# Side-chain replacements in a minibinder against a bacterial molecular chaperone

Target, a bacterial molecular chaperone or one domain of it: MKLSRYEQEVVINFNADESEATIYTANLAWIRKMDKLCKEFPEVIRLKSWTEVSKTYVLPKNLVRIGKPRTLSEAQLRHLRELQNRG

Starting minibinder, 80 residues: HSAAELAEIARLKERARFLQRQENIATQIVDGFLQMLVSGKLSGAEEAQARQSIKITKEQRQGYNREWMRVEDQLAALNQ

Here is the predicted structure of the unmutated complex.
């Protein structure tokens, strides 16, 4: 049975008082990523628990970061301007 | 901080921990329904019911999270 995209959630939970965050996920791409991190950094990131559909990890909360929105590079902007000028 | 302010901070911290525990319990409940769905043991009607239960439980978790955010705002105000 395949889970729907709605069911393949990621839940990240932390608070100001505690130093660690938890990441629960039933999303396979996230599981693969987190399993790799656990293998690379076993003293920092650890697997806490798992079920047939999910894994839960513990890590320092300051490692949880939101990436910046992507902006076009100067080369990409130059290329797009060149396409506009061909018209 | 006054003694009254320290007591209120302690009360709010306990409330915040309780709310996050409810969120974690809701996640465990959703996971249980997901395990049922992948088991292959549910009828179509039972699958539909499990999916509805997941939706309701996620809504309950969101309610706990909203209250948790309100409590955290109160704690931030007391720490100014």
């Amino acid at each position: 049975m395949k889970l729907s995209r709605y069911e393949q959630e990621v839940v990240i939970n932390f608070n100001a008082d505690e130093s660690e965050a938890t990441i629960y996920t039933a999303n396979l791409a996230w599981i693969r990523k987190m399993d790799k991190l656990c293998k690379e950094f076993p003293e920092v990131i650890r697997l806490k628990s798992w079920t047939e559909v999910s894994k839960t990890y513990v890590l320092p909360k300051n490692l949880v970061r939101i990436g910046k929105p992507r902006t076009l590079s100067e080369a990409q902007l130059r290329h797009l301007r060149e396409l506009q000028n061909r018209g | 901080h006054s003694a009254a302010e320290l007591a209120e901070i302690a009360r709010l911290k306990e409330r915040a921990r309780f709310l996050q525990r409810q969120e974690n319990i809701a996640t465990q409940i959703v996971d249980g329904f997901l395990q049922m769905l992948v088991s292959g043991k549910l009828s179509g009607a039972e699958e539909a019911q499990a999916r509805q239960s997941i939706k309701i439980t996620k809504e309950q978790r969101q309610g706990y999270n909203r209250e948790w955010m309100r409590v955290e705002d109160q704690l931030a105000a007391l720490n100014q």

The binder lays two helices across the target's N-terminal region and neighbouring strands. The site includes hydrophobic side chains at target L3 and V53, an acidic pair at E7 and E9, hydroxyl groups at Y24, T51 and S54, and a loop running from F14 to E18. Binder helix 1 reaches from that loop to the hydrophobic patch, while helix 2 meets target Y6, the acidic pair and N15.

All structures and outcomes described here are computational predictions, untested by experiment. Each mutant is made from, and compared with, the parent sequence, meaning the best design up to that point.

## N24I and E47R

Binder N24, in helix 1, only grazes target N13, and binder E47, in helix 2, is similarly marginal against target M1. With isoleucine and arginine in their places, predicted affinity is essentially unchanged, and the starting design remains the parent sequence. Neither new side chain keeps a lasting contact with the target, which suggests that little is at stake in either of the original interactions.

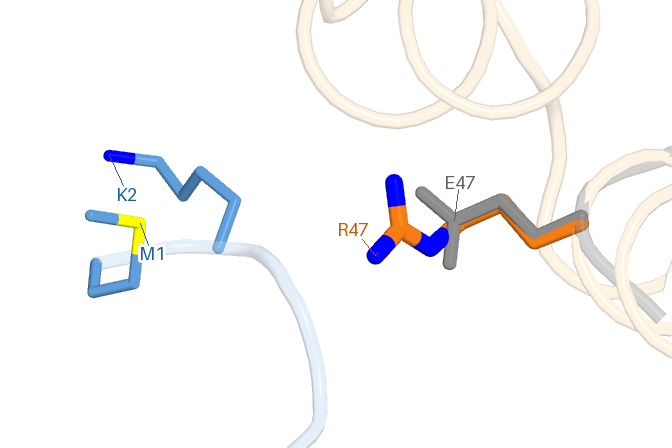
Binder replacement E47R near target M1 and K2, with the old side chain in gray, the new one in orange and target residues in blue. Dashes in these pictures mark polar contacts in a single prediction; the text goes by what most predictions agree on, which may be fewer bonds.

## N24D and L34K

This mutant puts aspartate at the peripheral N24 and lysine in place of L34, a helix 1 residue that rests against target L3, E7 and V53. The pair is predicted to boost binding, and both replacements enter the parent sequence.

K34 preserves the leucine's packing and adds a salt bridge to target E9 and hydrogen bonds to target Y24 and the E7 backbone. Elsewhere, binder E47 settles against target M1, and binder I54 against target E7. Lysine plausibly suits this spot because its aliphatic stem covers hydrophobic surface while its amine reaches polar partners. D24 has no persistent contact, so K34 is the likelier cause, although this mutant does not separate the two.

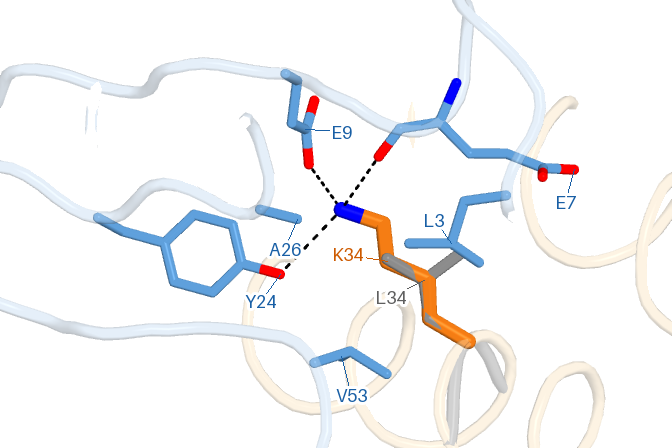
Binder replacement L34K among target L3, E7, E9, Y24, A26 and V53.

## T27W

Binder T27, in helix 1, lies against the ring of target Y24. With tryptophan here, predicted affinity is much lower, and threonine stays.

W27 contacts target E9 and V11 instead of Y24. The salt bridge from binder R61 to target E9 disappears, although binder K13 gains one with target D17. The bulky indole probably intrudes on the charged network around E9.

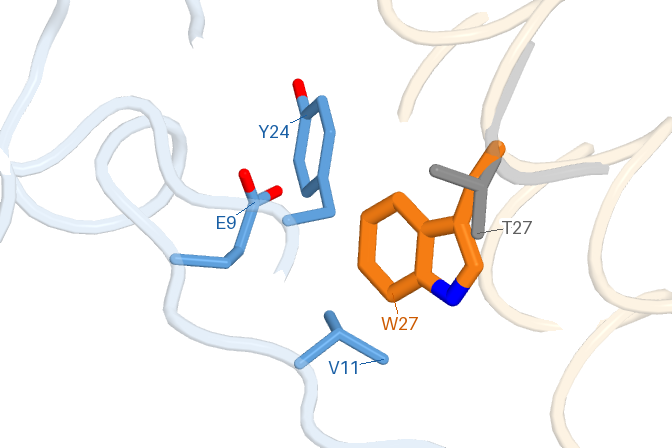
Binder replacement T27W with target E9, V11 and Y24.

## S53A and K58M

Both replacements fall in helix 2. Binder S53 has no regular target partner, whereas K58 lies against target Y6 and E9, hydrogen bonds to the Y6 backbone and forms a salt bridge with E9. The modelled interface improves, and the double mutant becomes the parent sequence.

M58 gives up the polar interactions but still packs against Y6 and E9, and A53 stays out of contact. Binder Q35 gains packing with target V53, and binder R51 a hydrogen bond to the target K2 backbone. With binder K34 and R61 already paired to E9, another positive charge may be dispensable. Alanine also favors helices more than serine does, so either replacement could contribute.

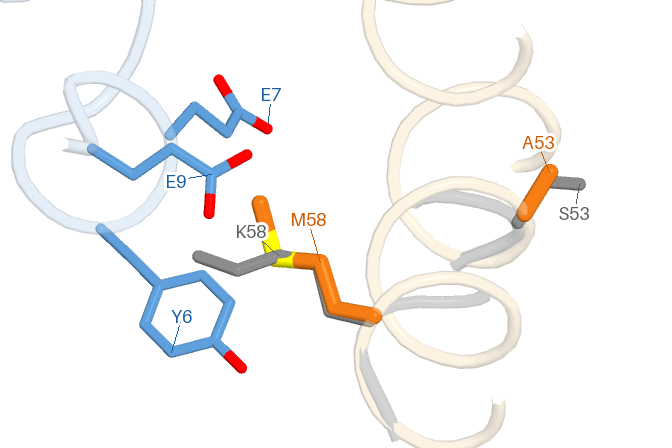
Binder replacements K58M and S53A, shown with target Y6, E7 and E9.

## K34N

Asparagine replaces binder K34, which touches target L3, E7 and V53 and makes polar bonds to E9, Y24 and the E7 backbone. The change is predicted to destabilize the complex severely and is not retained. The binder can no longer be placed reliably, so its new contacts are unknown. A short, neutral amide presumably supplies neither the reach nor the charge of lysine.

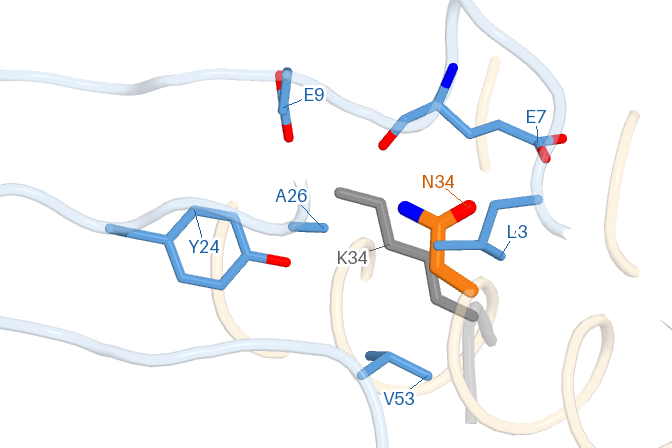
Binder replacement K34N overlaid on the parent pose, with target L3, E7, E9, Y24, A26 and V53.

## Q52E and M58I

In helix 2, binder Q52 makes no sustained target contact, and M58 rests on target Y6 and E9. Predicted affinity stays about level with glutamate and isoleucine at these positions, and the parent sequence is kept. I58 meets the same two residues and E52 meets none, suggesting that position 58 accepts more than one hydrophobic shape.

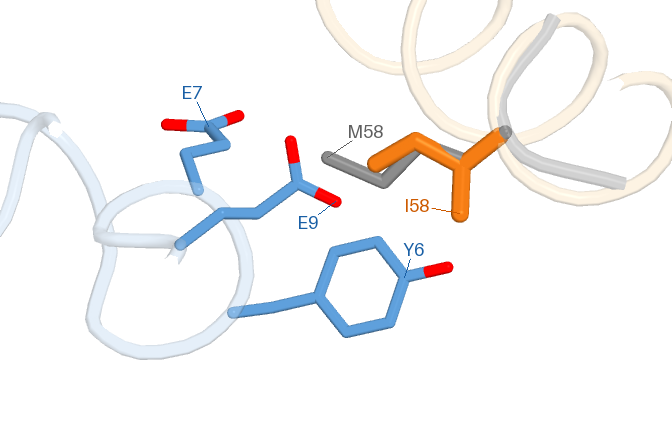
Binder replacement M58I beside target Y6, E7 and E9.

## L37V and I54E

Binder L37, in helix 1, contacts target L3, and binder I54, in helix 2, contacts target E7. Replacing them with valine and glutamate is predicted to diminish binding sharply, and neither is carried forward.

No dependable arrangement of the complex emerges. Glutamate would bring a negative charge next to E7, while valine is shorter than leucine and less suited to a helix. Either effect, or both, could account for the loss.

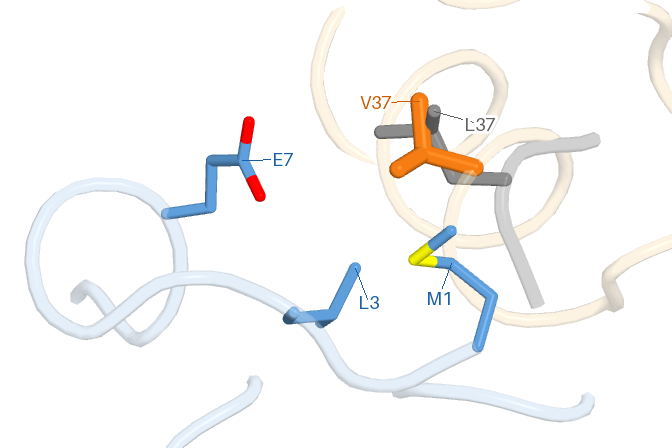
Binder replacement L37V overlaid on the parent pose, with target M1, L3 and E7.

## Q35Y and R61Y

Tyrosines replace binder Q35, which lies on target T51 and V53 from helix 1, and binder R61, which forms a salt bridge to target E9 from helix 2. Predicted affinity is far lower, so the parent sequence stands.

The mutant's position on the target is uncertain. Y61 cannot make the salt bridge, and Y35 may be too bulky for its place against the target, but their separate contributions are unresolved.

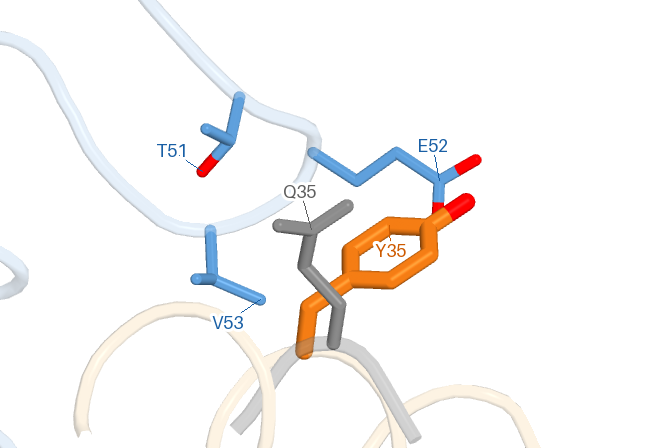
Binder replacement Q35Y overlaid on the parent pose, with target T51, E52 and V53.

## V38F and E47Y

Binder V38, in helix 1, sits on target L3 and V53, and binder E47 leans on target M1. When both become aromatic, the modelled interface deteriorates markedly, and the mutant is set aside.

F38 leaves L3, contacts target E52 and V53, and forms a main-chain hydrogen bond with target M1. Y47 still touches M1. Binder K34 loses its packing with V53, and binder R51 its bond to the target K2 backbone. These shifts suggest that the phenyl ring is too large for the space valine fills, though a contribution from Y47 cannot be excluded.

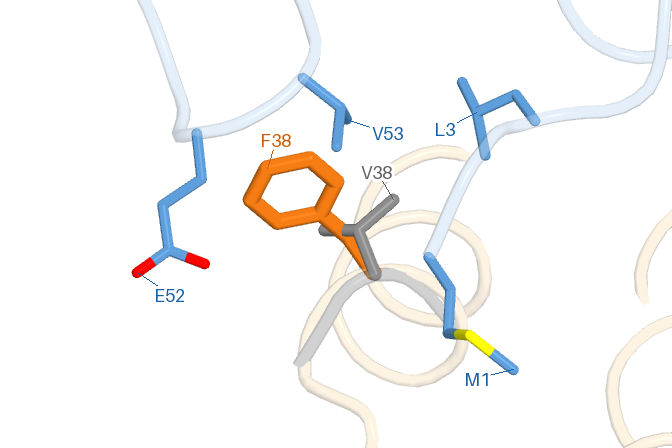
Binder replacement V38F with target M1, L3, E52 and V53.

## I29K

Binder I29 belongs to helix 1 but does not consistently touch the target. Lysine here has no appreciable effect on predicted binding, and the parent sequence keeps isoleucine. K29 also finds no partner, as expected for a position outside the interface.

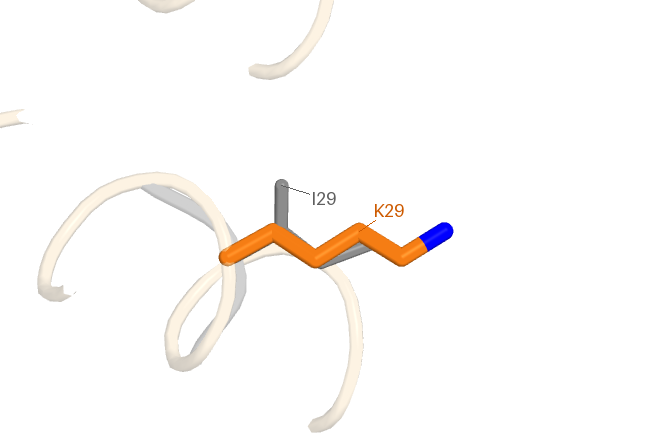
Binder replacement I29K, with no target residue near enough to be drawn.

## I25K and K34L

Lysine replaces binder I25, a helix 1 residue without stable target contacts. At the same time K34, which links target L3 and V53 with E7, E9 and Y24, reverts to leucine. The combination is predicted to destabilize the complex greatly and is dropped.

There is no trustworthy bound structure to inspect. Leucine cannot make the lysine's salt bridge or side-chain hydrogen bonds, a plausible explanation, although this mutant leaves the role of I25K open.

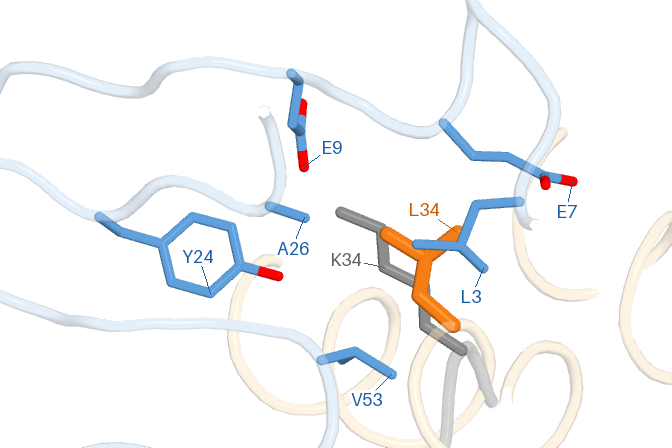
Binder replacement K34L from the double mutant, overlaid on the parent pose with target L3, E7, E9, Y24, A26 and V53.

## W68F

Binder W68, in helix 2, rests against N15 in the target loop. Predicted affinity is higher with phenylalanine, and W68F joins the parent sequence.

F68 keeps the N15 contact. Binder Q20 and E72 now also pack against N15, and binder K13 forms a salt bridge with target D17. The smaller ring may let both helices close in around the loop.

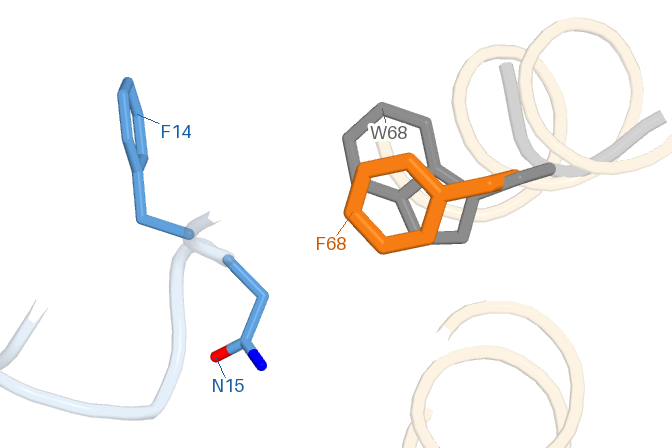
Binder replacement W68F beside target F14 and N15.

## K34F

Phenylalanine takes the place of binder K34, whose stem contacts target L3, E7 and V53 and whose amine pairs with target E9. Predicted affinity falls steeply, and lysine is retained. The bound geometry is too uncertain to interpret, but a ring without a charge or hydrogen-bond donor would probably leave the nearby polar groups less well satisfied.

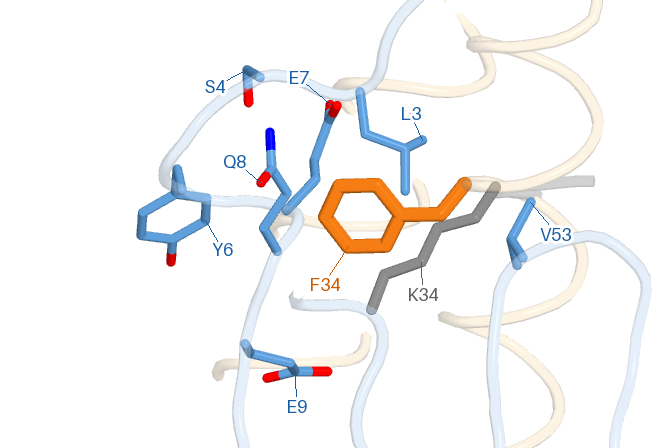
Binder replacement K34F overlaid on the parent pose, with target L3, S4, Y6, E7, Q8, E9 and V53.

## K34L

Here leucine is the only replacement, at the binder lysine that bonds to target E9, Y24 and the E7 backbone. It is predicted to diminish binding drastically, and the parent sequence is unchanged.

The binder again lacks a well-defined placement. Since leucine covers target L3, E7 and V53 in the starting design, this isolated reversion suggests that packing alone is insufficient in the present sequence and that the lysine's polar interactions matter.

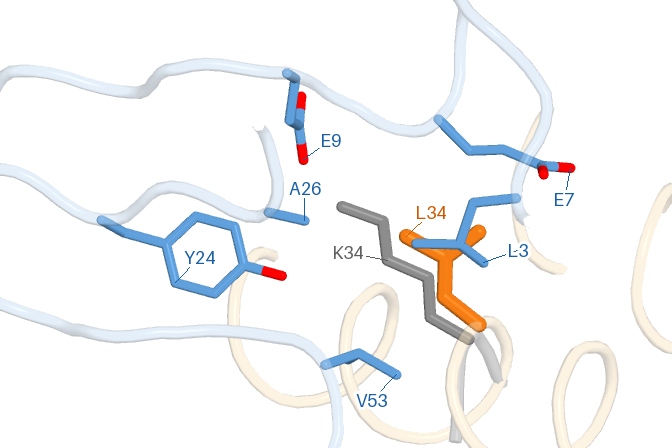
The single binder replacement K34L overlaid on the parent pose, with target L3, E7, E9, Y24, A26 and V53.

## E72K

Binder E72, late in helix 2, touches target N15 and hydrogen bonds to the backbone of target A16. Reversing its charge is predicted to destabilize the complex substantially, so glutamate stays.

K72 holds no lasting contact, and new packing between binder V38 and target E52 evidently does not compensate. A carboxylate can accept a hydrogen bond from a backbone amide whereas lysine's amine cannot, so the replacement probably releases an anchor on the loop.

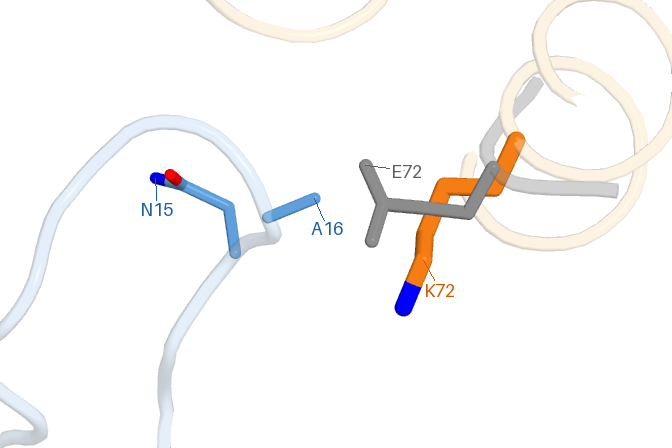
Binder replacement E72K near target N15 and A16.

## K34F and M58K

This mutant replaces binder K34, the partner of target E7, E9 and Y24, with phenylalanine, and restores lysine at M58, which lies on target Y6 and E9. Predicted affinity is lower, and neither replacement is adopted.

F34 packs against target L3, E7, E9, A26 and V53 without polar bonds. K58 touches Y6, bonds to its backbone and forms a salt bridge with E9, while binder I54 loses contact with E7. The decline is smaller than for K34F alone, suggesting that a charge supplied from position 58 partly makes up for the one removed from 34.

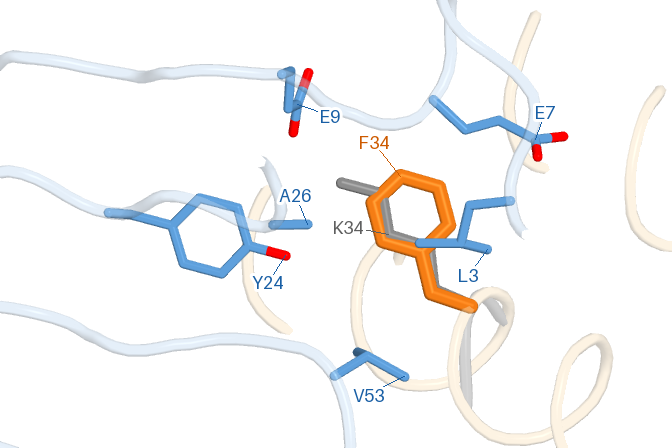
Binder replacement K34F from the double mutant, among target L3, E7, E9, Y24, A26 and V53.

## T27N and K34R

Asparagine replaces binder T27, which rests on target Y24, and arginine replaces K34, which bonds to the same tyrosine as well as to target E7 and E9. The modelled interface deteriorates greatly, and the parent sequence is kept.

R34 reproduces the lysine's polar bonds and packs against target L3, A26 and V53. N27 still touches Y24 and adds a backbone hydrogen bond to it. Binder D31 loses its hydrogen bond to target T51 and binder Q35 its packing there, while D31 gains contact with V53 and binder E23 bonds to target N13. Helix 1 may shift away from T51, but the contacts do not fully explain so large a loss or assign it to one replacement.

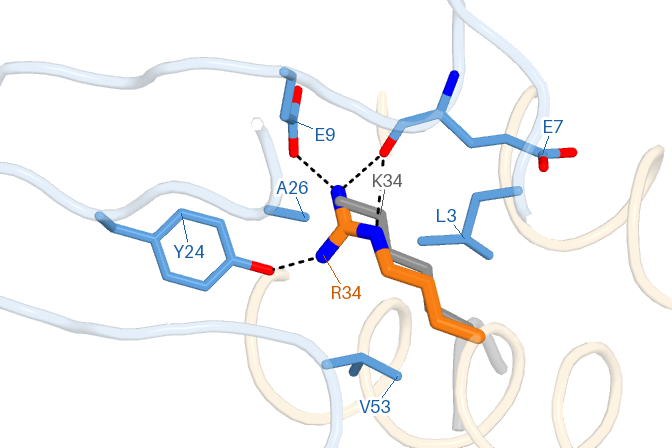
Binder replacement K34R among target L3, E7, E9, Y24, A26 and V53.

## E47A

Binder E47, which lies against target M1, is shortened to alanine. Predicted affinity is about the same, and the replacement is not taken up. A47 still touches M1, so the carboxylate appears to contribute little.

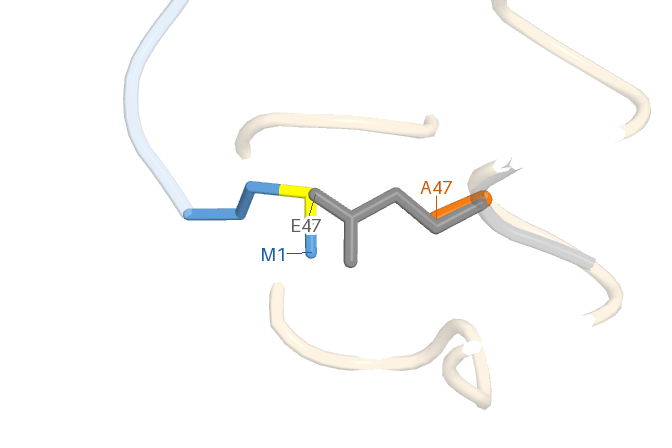
Binder replacement E47A beside target M1.

## The final sequence and the preferences of the site

The best design carries N24D, L34K, S53A, K58M and W68F. Its predicted affinity is far higher than that of the starting design, and its interface is modelled with confidence.

Final minibinder: HSAAELAEIARLKERARFLQRQEDIATQIVDGFKQMLVSGKLSGAEEAQARQAIKITMEQRQGYNREFMRVEDQLAALNQ

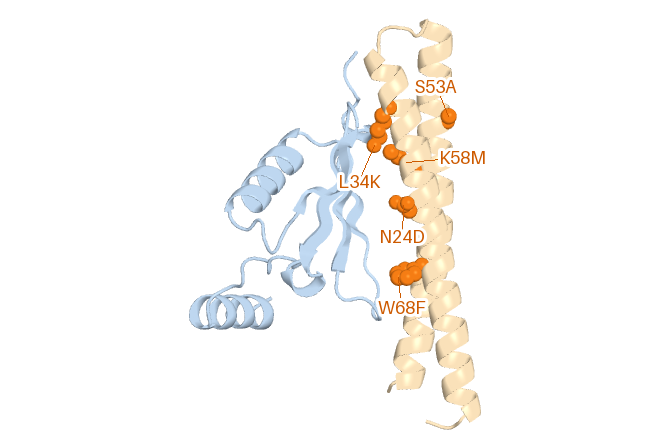
The final complex, with the target in pale blue, the binder in pale orange and side chains that differ from the start as orange spheres.

The predictions most clearly favor lysine at binder position 34, where it covers target L3 and V53 while bonding to E9, Y24 and the E7 backbone. Asparagine, leucine and phenylalanine each lower predicted affinity sharply, and arginine does so in combination with T27N. Binder R51 and R61 complement the acidic pair, and position 58 accommodates methionine or isoleucine against target Y6 and E9.

Around this center, the favored design keeps a compact T27 on target Y24, D31 hydrogen bonded to target Y24, T51 and S54, and Q35 against target T51 and V53. Aliphatic L37, V38 and I54 complete the packing. At the target loop, the predictions prefer phenylalanine to tryptophan at binder position 68 and glutamate to lysine at 72, with binder Q20 bonding to target F14 and N15, and binder K13 and R17 pairing with target D17.

The predictions argue against tryptophan at binder position 27. On the weaker evidence of paired replacements, they also disfavor aromatic residues at 35, 38 and 61, a shorter side chain at 37, and an acid at 54 beside target E7. Binder positions 24, 29 and 52 appear permissive, as does 47 for alanine or arginine.